# Shaping an antibody against an MmcQ/YjbR protein

The target is an MmcQ/YjbR family DNA-binding protein from Phenylobacterium, possibly just one domain of it.

Target sequence: MVTPDNLRHLALLLPETQEGDDHGKPAFLVGKKIFCTLSEEAAVVRLAAEDQHNLLEDGVIEAIPGYWGRKGWTRVHLPAADEARVKTLPRLAWDGVAPKRIPRP

The binder is an antibody Fv with these starting chains: VH: EVQLVQSGAEVKKPGSSVKVSCKASGYTFTDYYMHWVRQAPGQGLEWIGEIDPEDGETKYNQKFKDRATLTVDKSTSTAYMELSSLRSEDTAVYYCARQGKYSPLPLPFVWGQGTLVTVSS VL: DIQMTQSPSSVSASVGDRVTITCKASQSVLNFLAWYQQKPGKSPKLLIYKAYDSESGVPSRFSDSGSGTDFTLTISSLQPEDFATYFCQQNYSDPFTFGGGTKVEIK

Predicted structure:
């Protein structure tokens, strides 16, 4: 099981990523754009449409209901999610919002 | 200071078109969705559609899809809404409104001042 | 499209009165419902948004309740600056739709 702390560390390894706060939840930003937030049992990441579609798994990785899910916001239930899959999510989300000037690792 | 400044009031004849502008300042234009909403006299607010200024992607309320066109000019940080085949029931105040796109929670609209469009013979 | 039915359409009230405004959605919008305040000649301003669990700088006399389809905005003690029109909006599904508005007038 991936913990919120595991994801926090993975997110902070991404170039120019800073930790902030989004309404009481740890948030991770590049260029002042949130790509990931964390809570005790969940992560929310903003994914490109293709990545979101390919990663959906009922009860585990689900688009946020309605409009925001269609914009790429995706909720991950950390206790149920496959560890290897979850660990890729911060990079996928970061890649979608990071300025192009930043070299991709 | 964030500002959305819209073009001035217009009077149009039925069957014509109108193009309303919305100039943004005080923020990074491409980091926010731009929405258009209208308010007819004595009626509530009605969503027309949205545009992503970064790539020009649009979504429309089905009611307006055949008549409304949303565009942006990134070099001037200006959004445009064009409405064609005008009718008297299109008389309304038209608002632009920005919305943040990099938060997992829906962010509130920040509104322009509105543009009155009057359609009469 | 999700219809938002707002009531009453108007209310006459005095400073210090409690005012309650209701908004019904034709289908569930979960908690993605916003309340706006609009003063004459001005654009709407966000007042309360159900999806947020945070302070917005809104005076404590404004509160909201409900979820799913039935929502209520309450002004516990009306102030002179609260005479305005109030709208609900669902942000759950496009097209985003608004209630018809409630005009709060001086009695």

The site combines aromatic residues (Y67, W68, W73) with basic ones (K32, K33, R46, R70, K71), and also takes in D22 and H23. Binder residues are marked heavy or light, and unmarked ones are the target's. Numbering is sequential along each chain. Nothing here is measured: every structure and change in binding comes from a model.

Each mutant is built on, and compared with, the best design so far: the template.

## Around the heavy CDR3 loop

Does heavy G100Y/P108D with light P95V bind less well than the starting design? No, it is predicted to bind better, and becomes the template. Heavy G100 only grazes W68, whereas the tyrosine reaches the K32 backbone with a hydrogen bond. The other edited positions make no lasting contact, so this bond is a plausible cause, though the edits are not separated.

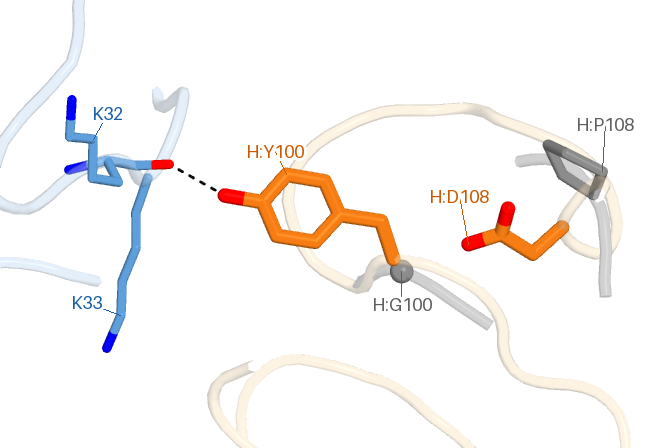
Heavy G100Y/P108D with K32 and K33, showing old side chains in gray, new ones in orange and target residues in blue. The close-ups each come from a single predicted structure, whose polar contacts are dashed; the description keeps to bonds found in a majority of the models.

Does binding drop with heavy P106S? No, predicted binding climbs sharply, and the edit is kept. The proline has no steady contact, and serine merely brushes H23. Elsewhere, heavy Y100 gains packing and a backbone hydrogen bond at I34, and light Y49 moves its hydrogen bond from H23 to W68. Removing proline's rigid ring may let the loop settle differently.

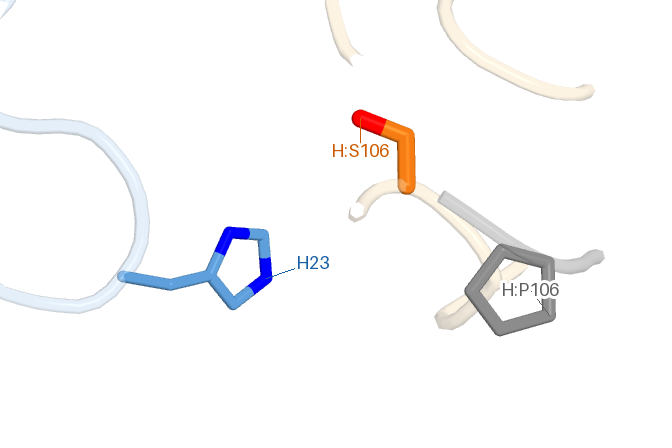
Heavy P106S near H23, with the old binder laid onto the new pose.

Does heavy Y100N/P104L with light F32Y bind more tightly? No, modelled binding is essentially unchanged, so the template stays. The short asparagine loses the tyrosine's hold on K32 and I34. Leucine keeps proline's packing against W68 and W73 and adds a backbone hydrogen bond to H23, perhaps compensating. Either ring at light 32 rests on I64, P65 and W68.

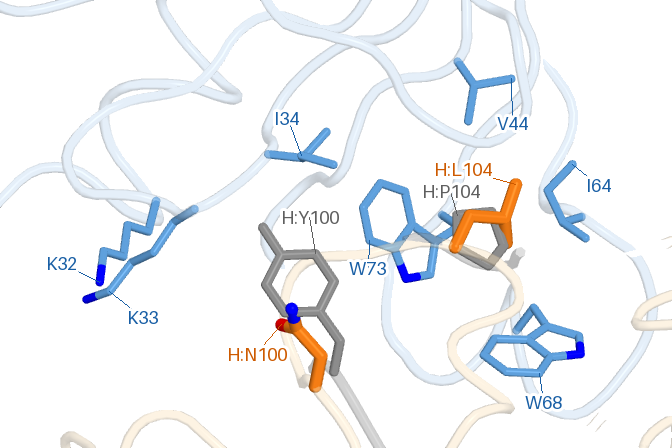
Heavy Y100N/P104L with target residues including K32, I34, W68 and W73.

If we make heavy D108P, do we lose affinity? No, predicted affinity holds, and the template keeps its aspartate. That side chain only skims H23, and the restored proline has no stable contact, suggesting that little depends directly on this position.

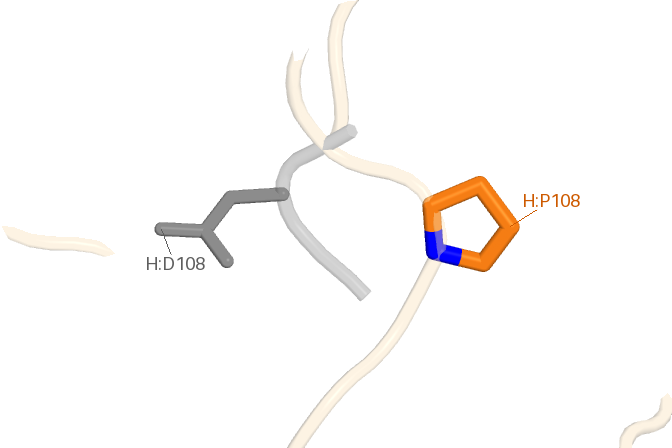
Heavy D108P, with the old binder laid onto the new pose.

## Facing the target's Y67 to K71 stretch

Should we prioritize heavy H35I with light Y49F? No, computed binding falls. Without its hydroxyl, light 49 lies against W68 but cannot hydrogen-bond to it, while heavy 35 loses a faint contact with Y67. Other mutants lose that W68 bond without penalty, so it may not explain the drop.

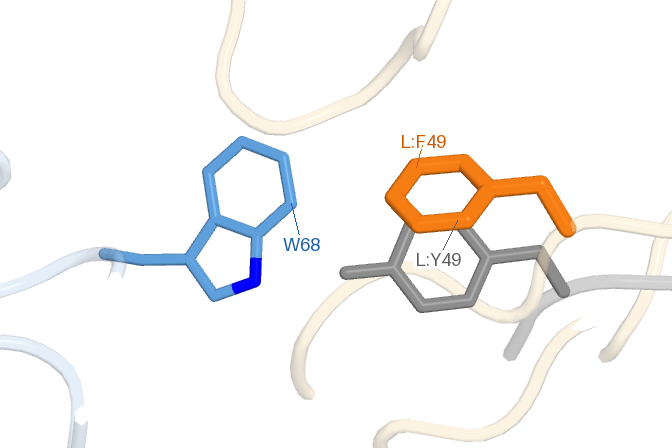
Light Y49F beside W68.

How does heavy Y33Q with light Y52L/F96V compare with the template? It is predicted to bind far worse. Light 96 stops packing against Y67, and light 52 trades V44 and I64 for H23. Heavy Q33 keeps the tyrosine's K71 contact and adds Y67, but the salt bridge from heavy E50 to K71 disappears. Removing three aromatic rings probably loosens the fit.

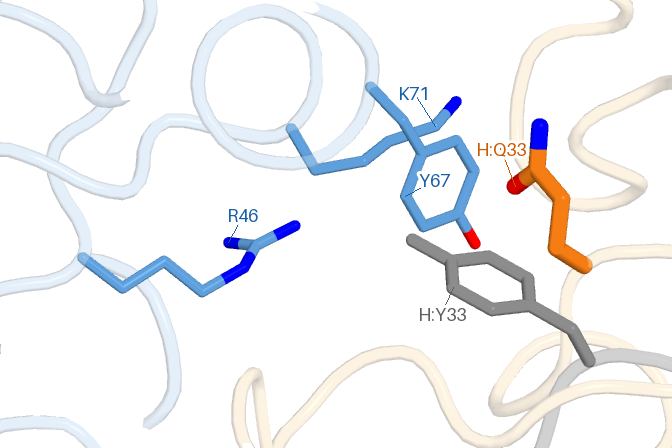
Heavy Y33Q with R46, Y67 and K71.

Is it true that light D94R weakens binding? Yes, in the model it does. The aspartate forms a salt bridge with R70. Arginine instead leans on Y67 and puts a positive charge near K71, a likely mismatch for this basic helix.

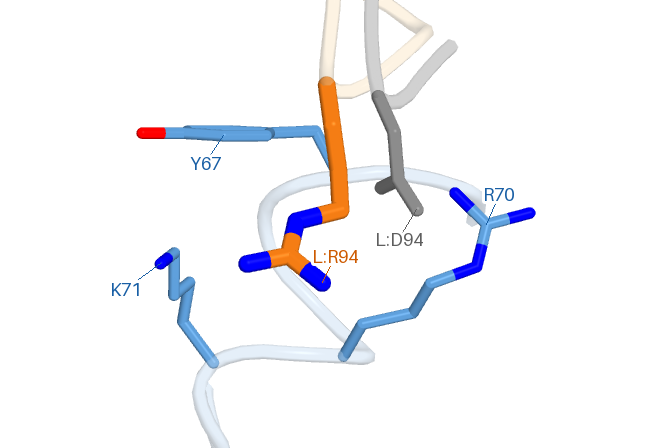
Light D94R with Y67, R70 and K71.

## Heavy CDR3 and its neighboring loops

Does binding drop with heavy L107G and light V95P? No, it is predicted to climb, and this mutant becomes the template. Glycine gives up leucine's packing against W68 and only grazes H23, but heavy Q99 now meets W68 and heavy L105 reaches D22. Light 95, back to proline, still has no steady contact. The benefit may come from loop shape in either chain.

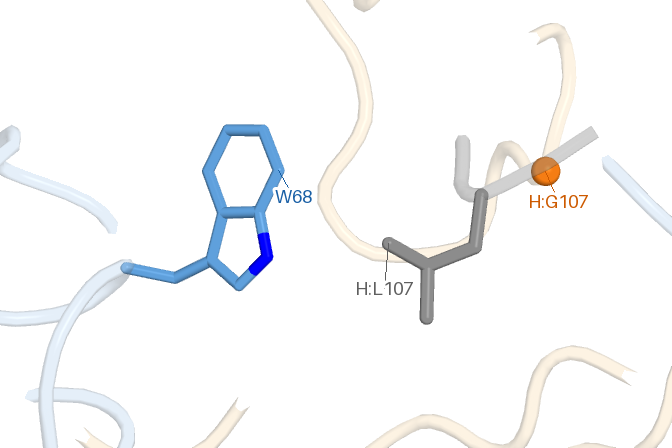
Heavy L107G beside W68.

Does heavy Y33F/Y102R/S103T bind more tightly? No, predicted binding is much weaker. In the template, heavy Y33 lies against W68 and K71, heavy Y102 against K33, I34, R46 and V97, and heavy S103 hydrogen-bonds to D22. The mutant cannot be placed reliably, so repulsion of the new arginine by K33 and R46 is only a guess.

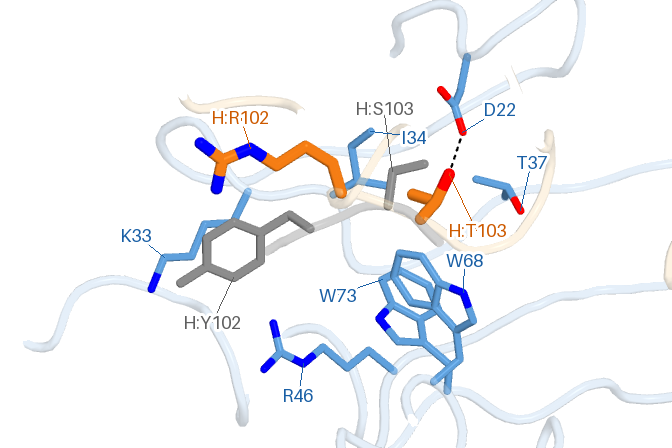
Heavy Y102R/S103T with target residues including D22, K33, I34 and R46.

Does heavy L105F cost us affinity? No, computed affinity is about the same, and the template stands. Leucine packs against D22, H23 and K25, and phenylalanine against D22, T37 and V44. Both keep a backbone hydrogen bond to H23, so this looks like an even trade.

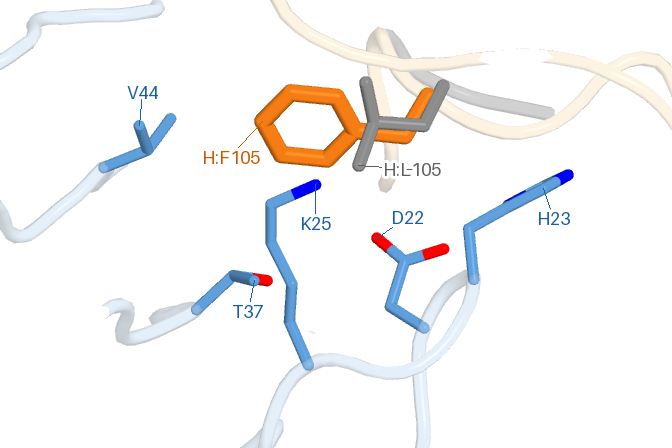
Heavy L105F among D22, H23, K25, T37 and V44.

Is heavy H35V/Y102D with light N91E worth prioritizing? No, predicted binding falls steeply. Heavy H35 and light N91 only brush Y67, while heavy Y102 is well packed. Aspartate might seem to suit K33 and R46, but it lacks a ring to cover I34 and V97. With no trustworthy pose, the cause stays uncertain.

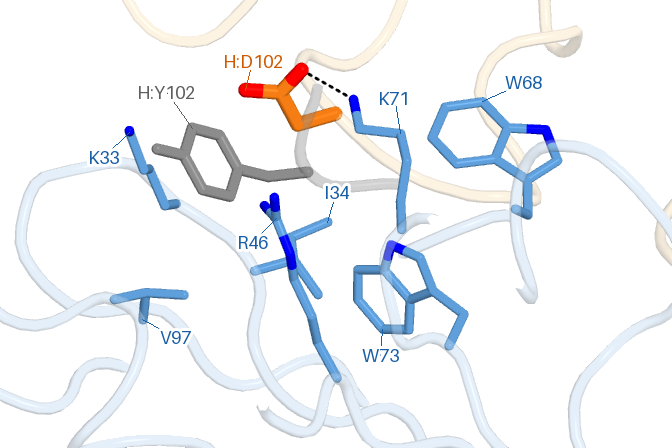
Heavy Y102D with target residues including K33, I34, R46 and V97.

How does the binder fare after heavy Y100N and light L30G? It binds worse in the model. Asparagine loses the hydrogen bond to the K32 backbone, and glycine removes leucine's packing against P65. Since heavy Y100N is tolerated in an earlier combination, the cost may come from light 30 or the different context.

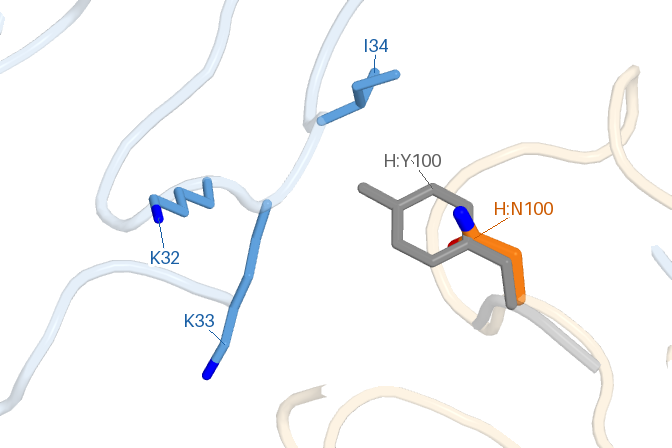
Heavy Y100N with K32, K33 and I34.

Is it true that heavy Y102D with light Y92L binds less well? Yes, the prediction is far worse, with no dependable pose. Besides the ring at heavy 102, this removes the light 92 tyrosine that rests on P65 and G66 while its backbone hydrogen-bonds to that of Y67. Either loss could matter.

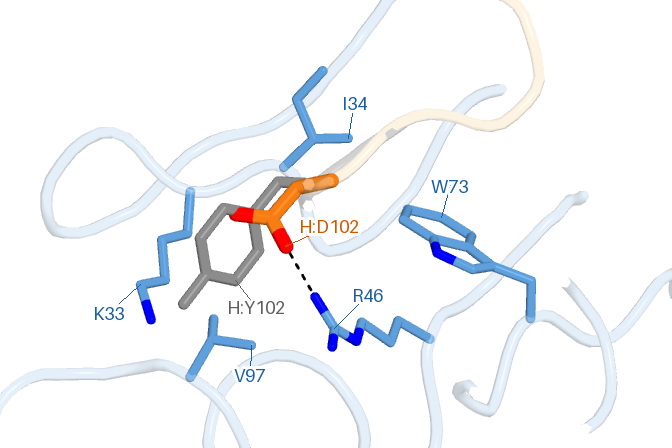
Heavy Y102D with K33, I34, R46, W73 and V97.

Does binding drop with heavy D31F/S103P? Yes, modelled binding drops sharply. Proline replaces serine's hydrogen bond to D22 with packing against I64, W68 and W73, while heavy 31 stays marginal near K32. Heavy E50 and heavy Q99 lose contacts with Y67, suggesting a wider shift in the interface.

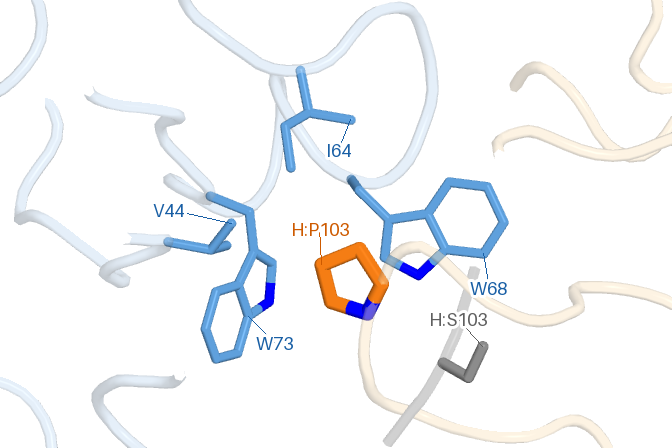
Heavy S103P with V44, I64, W68 and W73, with the old binder laid onto the new pose.

Does heavy Y100N/Y102M tighten binding? No, it is expected to be much weaker. The hydrogen bond to K32 goes again, and methionine keeps K33 but loses I34, R46 and V97. A flexible hydrophobic chain seems a poor substitute for a broad ring, at least in this pairing.

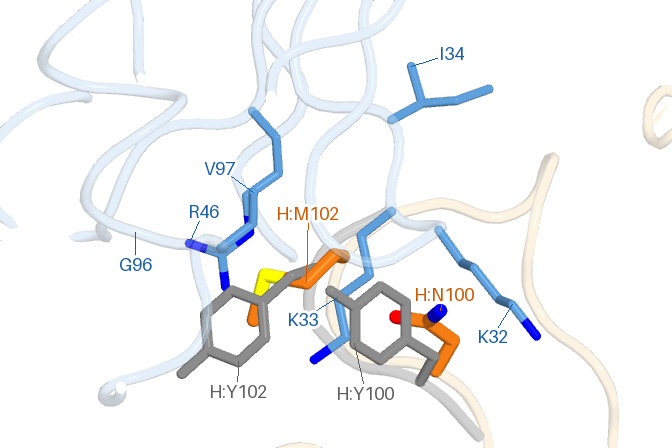
Heavy Y100N/Y102M near K32, K33, I34, R46 and V97, with the old binder laid onto the new pose.

If we make heavy Y100R/L105I, do we lose affinity? Yes, predicted affinity falls. Arginine swaps the K32 hydrogen bond for a salt bridge with D22. Isoleucine leaves D22, H23 and K25 for I64 and loses the backbone bond to H23. The new charge pair apparently does not repay these losses.

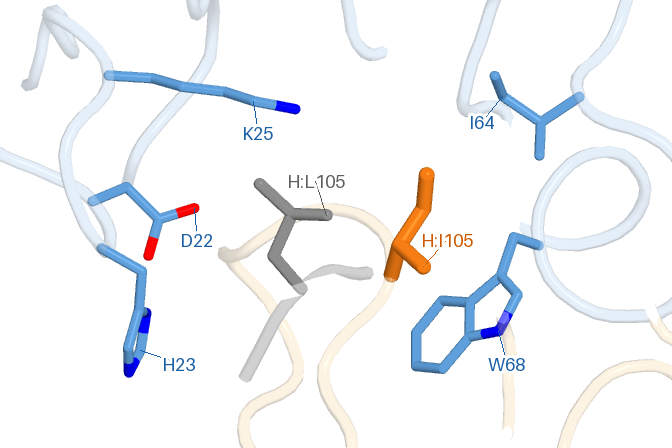
Heavy L105I with D22, H23, K25, I64 and W68.

## The whole interface

The best design carries heavy G100Y/P106S/L107G/P108D with the original light chain, and is predicted to bind far better than the start.

Final sequences: VH: EVQLVQSGAEVKKPGSSVKVSCKASGYTFTDYYMHWVRQAPGQGLEWIGEIDPEDGETKYNQKFKDRATLTVDKSTSTAYMELSSLRSEDTAVYYCARQYKYSPLSGDFVWGQGTLVTVSS VL: DIQMTQSPSSVSASVGDRVTITCKASQSVLNFLAWYQQKPGKSPKLLIYKAYDSESGVPSRFSDSGSGTDFTLTISSLQPEDFATYFCQQNYSDPFTFGGGTKVEIK

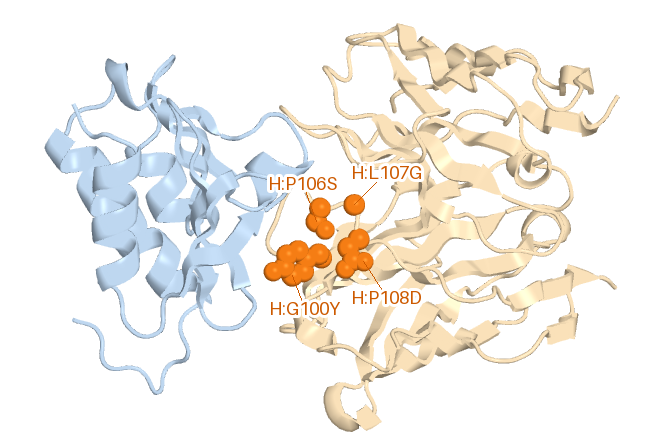
The final complex, with the target in pale blue, the binder in pale orange and side chains that differ from the start as orange spheres.

The predictions favor a heavy CDR3 with tyrosine at heavy 102 against K33, I34, R46 and V97. Every mutant replacing it fares far worse, though none changes it alone. Tyrosine also seems useful at heavy 100, reaching the K32 backbone, although one combination manages without it. Heavy S103 offers D22 a hydroxyl, and heavy 105 accepts leucine or phenylalanine. Small residues are favored at heavy 106 and possibly heavy 107, probably for loop shape.

Around the basic helix, the predictions favor acids and aromatic rings: light D94 pairs with R70 and heavy E50 with K71, while heavy Y33, light Y92 and light F96 pack along the stretch from P65 to K71. They argue against positive charge at light 94, proline at heavy 106 and perhaps heavy 103, and stripping several interface rings at once.